# Designing a minibinder against a DUF4268 protein from Sorangium cellulosum

The target is a DUF4268 domain-containing protein from Sorangium cellulosum, and the sequence here may be just one domain of it. The binding site spans the face of several strands, the loops around them and the N-terminal helix.

Target sequence: MKGEAYRRYFQVLIDELRDKHRPTGIRAALPQNWHSFQSGIAGVSYGSSFALGGRVRAEVYIDFGEADRNEAVFDRLYVQRSEIEASFGGPLEWERLDDRRACRIAAYRAGAIQDADTRLQEIRARAIERLLKLRTVFGSLLQRELRGQDGQPVPSL

The starting design is a 64-residue minibinder: MTKEEKEELKEINEIFFEAIKEDLKEDFLYLTNKFKGDPEMLDLIHEVMSIAFFAVFELEDKLQ

Predicted starting complex, target first:
């Protein structure tokens, strides 16, 4: 069952992150094509997803509950795109998602849940590395952006 | 149906199910943030969402 394959894949990801890097969040994987963990900032999470077209991403997910707020934070980060990508060590996909409430910033690679176990191990190791790098790069930036606002971005920006 | 028509329908279905899975993810993350600090509600949200994803995967498999 595809849901069970995702659960097994993400359970290994969760366990490895917990053992080495102690993220907060749920410790049991769910039968779904993605997993997310808390960033320590309300409205921001880091996560990995299997996506359409045989792709896997590591992402920063921005959802303060209101599209205007999400877009304002996204746009302020986007203005800094060149510096952020330099710190990350490569290009990012800046997905404002104008037809949705949330915004996403992601790094993609090829991969699908049907891939052989050895390839899934490589995909998972890369996803973990990318998630930790996203946390390092975005953690201080988002703290700075939120410190200048009453803890949440506001539409006036 | 022609080969090209079968491929178009398959692609349309894949886009449709991808959109549904993205909608569920958006709702999941919204609800888990809204009820942060309420472990009983978070357990319920996780249970309901597991049921929802199971249903989506079952339907996706049947329409291949």
């Amino acid at each position: 069952m595809k849901g069970e394959a995702y659960r097994r894949y993400f359970q290994v990801l969760i366990d490895e992150l917990r053992d080495k890097h102690r993220p907060t969040g749920i410790r049991a994987a769910l039968p779904q094509n993605w997993h997310s963990f808390q960033s320590g900032i309300a409205g921001v999470s880091y996560g990995s997803s299997f996506a359409l077209g045989g792709r896997v991403r590591a992402e920063v997910y921005i959802d303060f509950g209101e599209a205007d707020r999400n877009e304002a934070v996204f746009d302020r980060l986007y203005v800094q795109r060149s510096e952020i990508e330099a710190s990350f060590g490569g290009p990012l996909e800046w997905e404002r998602l104008d037809d949705r409430r949330a915004c996403r910033i992601a790094a993609y690679r090829a991969g699908a849940i049907q891939d052989a176990d050895t390839r899934l191990q490589e995909i998972r190791a890369r996803a973990i590395e990318r998630l930790l790098k996203l946390r390092t790069v975005f953690g201080s930036l988002l703290q700075r952006e939120l410190r200048g606002q009453d803890g949440q971005p506001v539409p006036s920006l | 149906m022609t080969k090209e028509e079968k491929e178009e329908l398959k692609e349309i279905n894949e886009i449709f199910f991808e959109a549904i899975k993205e909608d569920l993810k958006e709702d999941f993350l919204y609800l888990t943030n809204k009820f942060k600090g309420d472990p009983e509600m978070l357990d319920l949200i996780h249970e309901v969402m597991s049921i929802a994803f199971f249903a989506v995967f079952e339907l996706e498999d049947k329409l291949q």

Binder helix 1 lies across the target's W34 and Y61, next to a cluster of target arginines, R57, R100, R101 and R104. Binder helix 2 runs past target L30, P31 and Q32 to the N-terminal helix.

Nothing here is measured: the structures are computed, and each change in binding reflects how a predictive model rates that variant's interface. Every substitution is in the binder, and each design is built on and compared with the best one so far, the incumbent.

## Helix 1 and the arginine cluster

The first design, E18Q with E22D, is predicted to bind worse. Binder Q18 rests on target L52 as the glutamate does, but D22 loses the salt bridges to target R57 and R104 and makes a backbone hydrogen bond to R100 instead. Aspartate is one methylene shorter, so it may lack the reach, although either substitution could contribute.

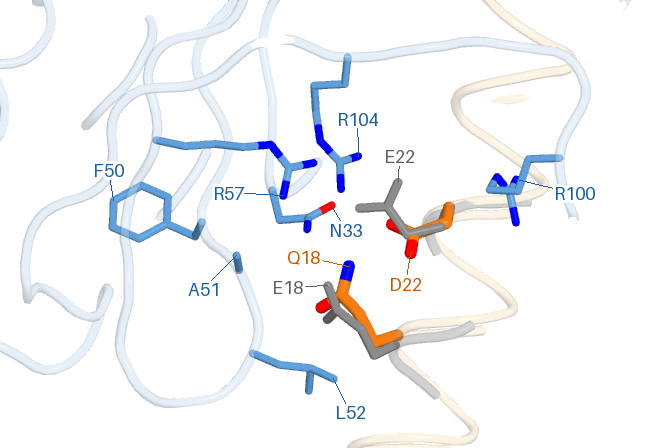
E18Q and E22D near target L52, R57, R100 and R104, with old side chains in gray, new ones in orange and target residues in blue. Dashes in these pictures mark polar contacts in a single prediction; the text counts only contacts that most of the models share.

With I15F and E26Q, computed binding is essentially unchanged, and the incumbent stays. Binder I15 only grazes target L52, and F15 finds no lasting contact. Q26 gives up the salt bridge to target R100 but still hydrogen bonds to the backbone of R101 and A102. An amide can serve those backbone groups too, so the charge here looks dispensable.

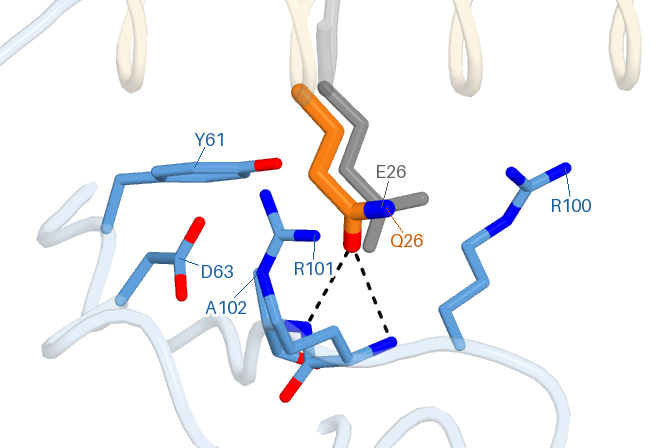
E26Q beside target R100, R101 and A102.

E18I alone is predicted to impair binding severely. Isoleucine still lies against target L52, and the small shifts elsewhere, such as binder H46 leaving target L30, do not explain so large a drop. A hydrophobic neighbor is evidently no guarantee that a hydrophobic substitution will suit. Glutamate's charge may matter near this basic surface.

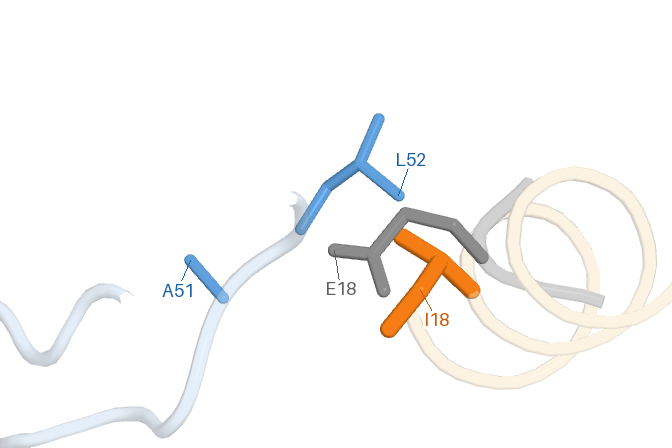
E18I next to target A51 and L52.

Pairing E18L with E22V is strongly disfavored by the calculation. The model cannot place this binder reliably, so there are no new contacts to read. Neither side chain is charged, and valine cannot replace binder E22's salt bridges to target R57 and R104.

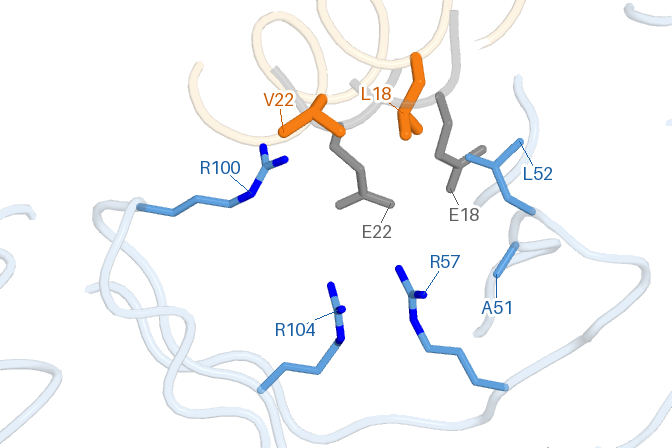
E18L and E22V with target L52, R57, R100 and R104.

The design with E14Q and K25P is predicted to bind far worse, again without a trustworthy binding mode. Binder E14 is marginal, just brushing target L52. K25 is central: its aliphatic stem lies on target W34 and Y61, while its amine hydrogen bonds to S49 and pairs with E59. Proline cannot reproduce this arrangement and tends to break helices, making it the likelier cause.

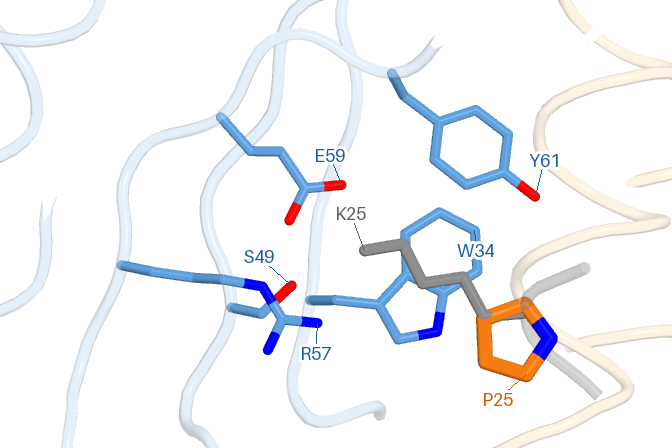
K25P among target W34, S49, E59 and Y61.

Computed binding drops sharply with E22Y, and the position of the binder becomes uncertain. This substitution comes alone, so it shows that binder position 22 is sensitive in its own right. Tyrosine offers no negative charge to target R57 and R104, and its ring may be too bulky to fit between them.

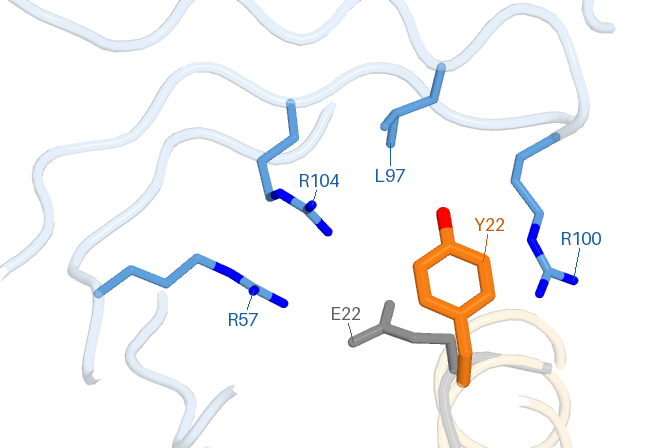
E22Y near target R57, R100 and R104.

## The rim of the interface and the strand face

E14H together with N33H is predicted to diminish binding. Binder H14 packs against target L52 more fully than the glutamate, while H33 loses the asparagine's faint contact with target A42 and G43. Elsewhere, binder K25 loses its hydrogen bond to target S49, which may outweigh the extra packing at the edge.

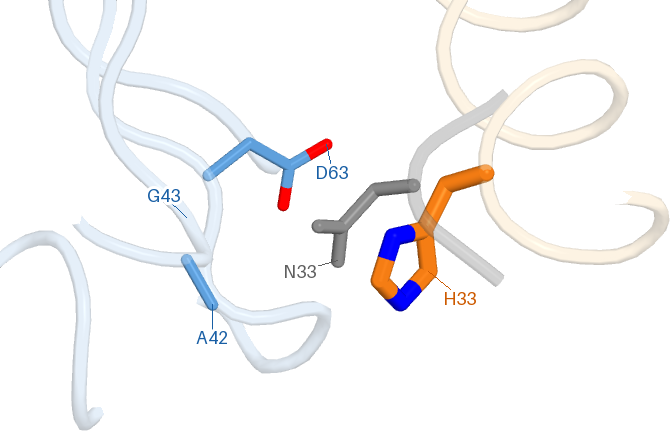
N33H near target A42, G43 and D63.

E60M, near the end of helix 2, leaves predicted binding about where it is and is not carried forward. Binder E60 forms a salt bridge with target K2, whereas methionine settles on nothing. Exposed ion pairs compete with water and are often worth little, which may be the case here.

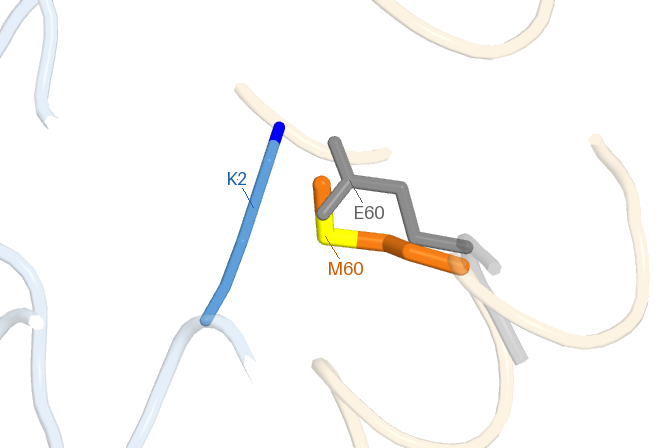
E60M beside target K2.

The calculation disfavors E18Q combined with L29N. Binder Q18 again stays on target L52. L29 covers both target W34 and Y61, but N29 touches only Y61. A small polar amide is plausibly a poor cover for aromatic rings, though E18Q may share the blame.

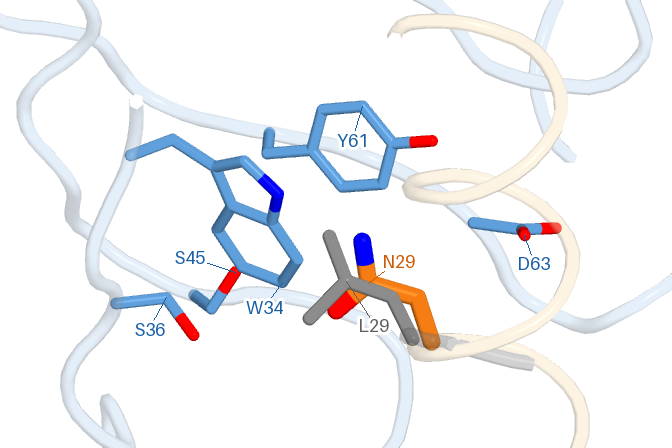
L29N over target W34, S36 and Y61.

With K25G and N33T, computed binding goes down steeply and no dependable complex emerges. Binder N33 has little contact to lose. Glycine, however, removes all of K25's side-chain interactions with target W34, Y61, S49 and E59, and it makes a helix more flexible. As with proline, the lysine is the natural suspect, but it is never changed alone.

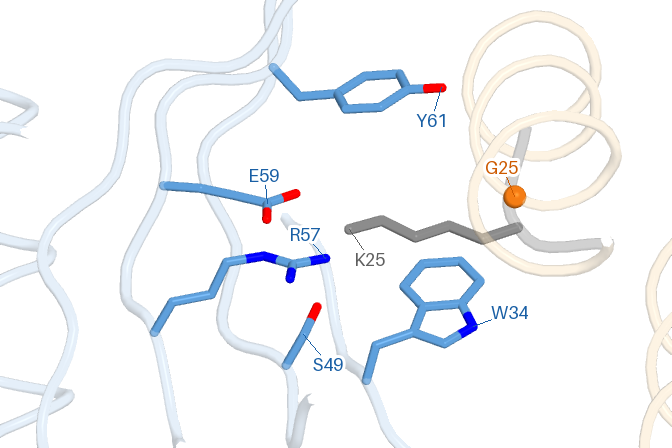
K25G, overlaid on the incumbent's pose, with target W34, S49, E59 and Y61.

E18R with S50T is predicted to bind much worse, and the model finds no convincing placement. S50T is a modest change where helix 2 meets target P31. E18R reverses a charge beside target L52, on a helix that already faces several arginines, so repulsion is a reasonable guess.

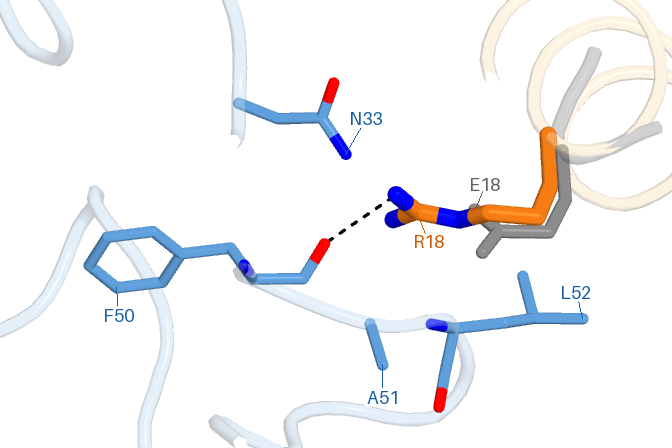
E18R near target N33, A51 and L52.

N33Q on its own is predicted to improve binding and becomes the incumbent. Binder N33 skims target A42 and G43, and Q33 has no persistent contact at all, so the interface does not explain the gain. Glutamine suits helices better than asparagine and might steady the end of helix 1.

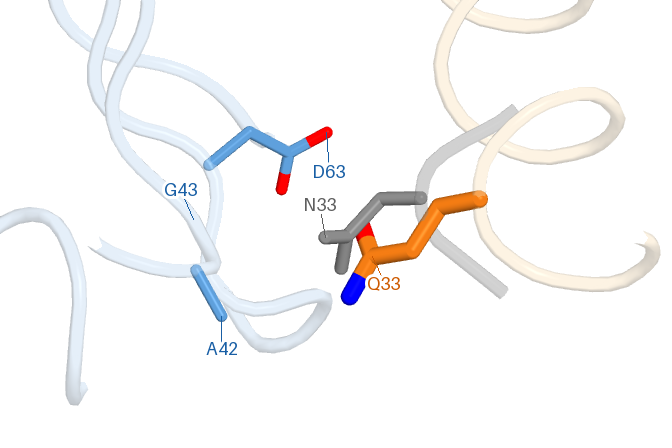
N33Q near target A42, G43 and D63.

## Helix 2 and its neighbors on helix 1

On the N33Q background, F57T is predicted to impair binding. The binder's phenylalanine spreads over target K2, G3, Y6 and Q32, while threonine reaches only K2 and Y6. Binder E60 and D61 also lose their salt bridges to target K2. A broad ring probably fills the space over the glycine and holds this end of the helix in place.

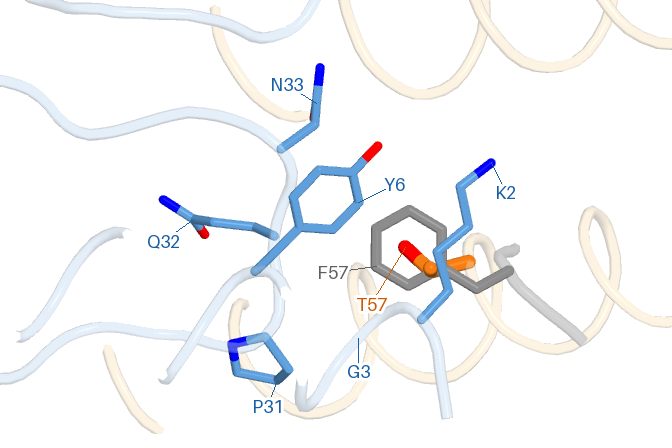
F57T against target K2, G3, Y6 and Q32.

Computed binding goes up with H46N and M49Q, and both join N33Q in the incumbent. Binder H46 packs against target I26 and L30; N46 keeps L30 and hydrogen bonds to R27. Binder M49 has no regular partner, whereas Q49 lies on target L30 and Q32 and hydrogen bonds to Q32.

Binder K36 also reaches target Q38, although binder F28 comes away from target L30 and W34. Amides seem well matched to this partly polar loop, but the gain cannot be divided between the substitutions.

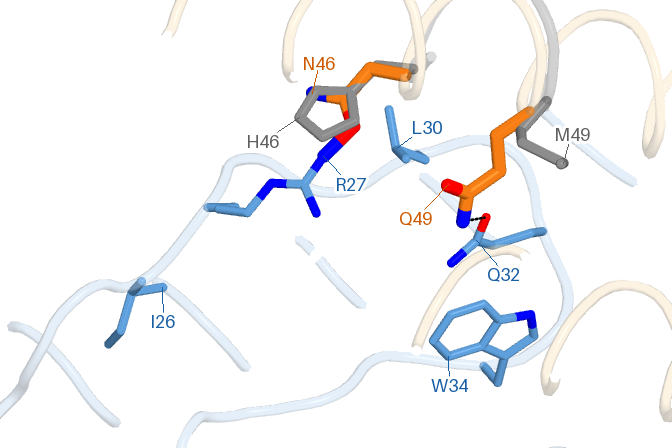
H46N and M49Q along target I26, R27, L30 and Q32.

A design with E22D and D61E is predicted to bind worse than this incumbent. Binder D22 once more trades the salt bridges to target R57 and R104 for a backbone hydrogen bond to R100, supporting the idea that aspartate is too short. E61 also loses the aspartate's pairing with target K2 and only brushes M1. Both substitutions keep the charge, yet neither keeps its salt-bridge partners.

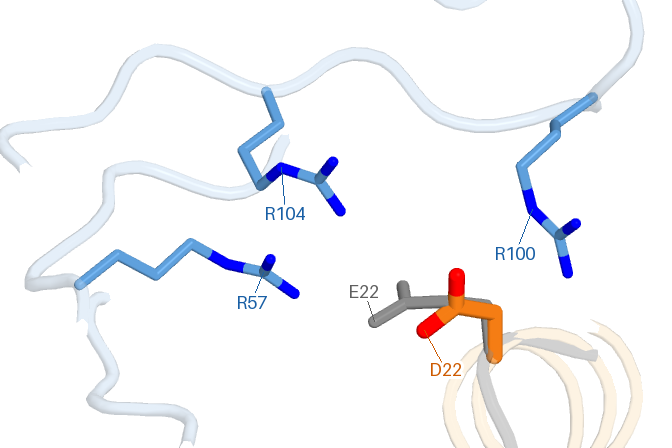
E22D with target R57, R100 and R104.

K21H is heavily disfavored by the calculation, leaving the binder without a well-defined position. Binder K21 makes only glancing contact with target N33, so lost contacts cannot account for this. A rigid ring one turn from binder K25 may crowd a spot that a flexible lysine tolerates.

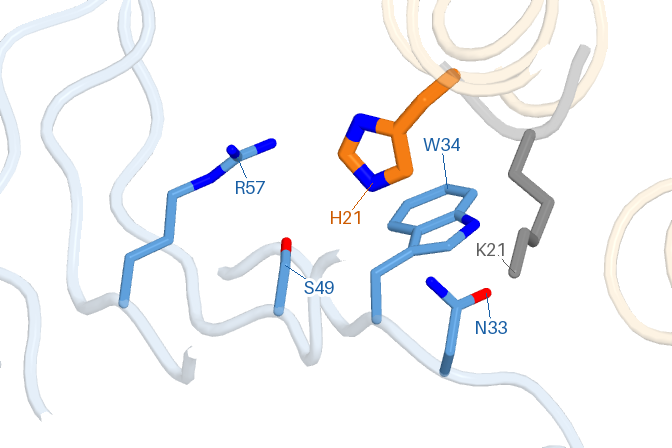
K21H near target N33, W34, S49 and R57.

T32N with F54L is predicted to boost binding, and the pair is carried forward. Binder F54 hardly reaches target M1, while L54 packs against P31, a good nonpolar partner for leucine. N32 loses the threonine's hydrogen bond to target R27, but binder D43 now forms a salt bridge with that arginine, and binder E26 gains a backbone hydrogen bond to target R101. Either substitution could be responsible.

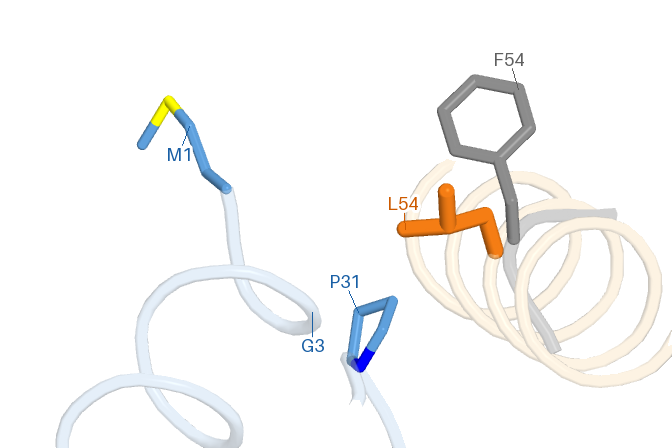
F54L near target M1, G3 and P31.

Adding D43E and S50D is predicted to diminish binding, so neither is kept. Binder D50 stays on target P31 and gains a salt bridge to R7, but E43 loses the one to R27. The longer acid may be poorly aimed, or a charge may be costly against the proline. A new ion pair does not ensure a better design.

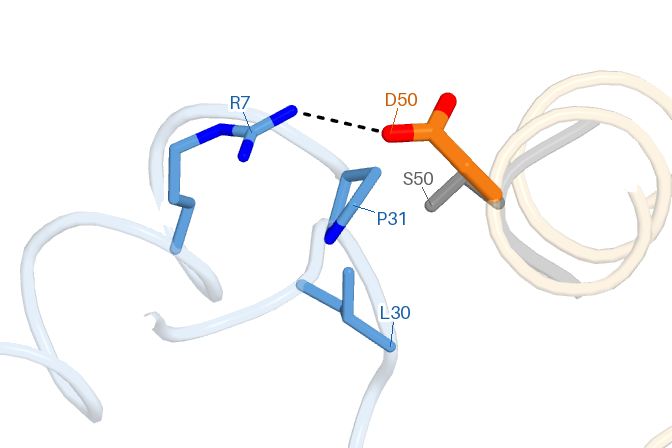
S50D with target R7, L30 and P31.

## The complete interface

The best design carries T32N, N33Q, H46N, M49Q and F54L. It is predicted to bind far better than the start, and its modelled interface is confident.

Final sequence: MTKEEKEELKEINEIFFEAIKEDLKEDFLYLNQKFKGDPEMLDLINEVQSIAFLAVFELEDKLQ

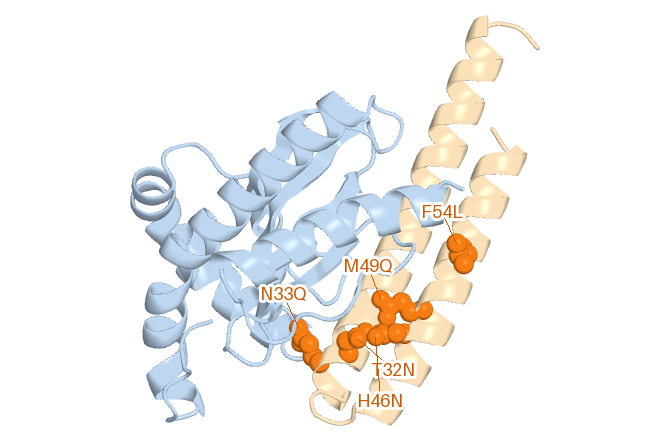
The final complex, with the target in pale blue, the binder in pale orange and the side chains that differ from the start as orange spheres.

## What this target wants from a binder

On helix 1, the predictions favor glutamate at binder position 22, long enough to reach target R57 and R104. They also favor glutamate at 18, which in the final model packs on target L52 and hydrogen bonds to its backbone. Every design that replaces either is predicted to bind worse. Lysine is preferred to histidine at binder position 21. Binder K25 and L29 cover target W34 and Y61, with the lysine also pairing with target E59, though the evidence for both comes from double substitutions.

On helix 2, the calculation favors a large ring at binder position 57, over target G3 and Y6. Along the target loop from R27 to Q32, it favors amides at binder positions 46 and 49, aspartate at 43 and leucine at 54, all judged in pairs. Glutamine at binder position 33 helps without a steady contact, while the charges at 26 and 60 appear optional.

The predictions argue against hydrophobic or positive residues at binder position 18, a shorter or uncharged side chain at 22, proline or glycine at 25, and a small residue at 57. Even a swap between aspartate and glutamate deserves caution, because the modelled salt bridges depend on length as well as charge.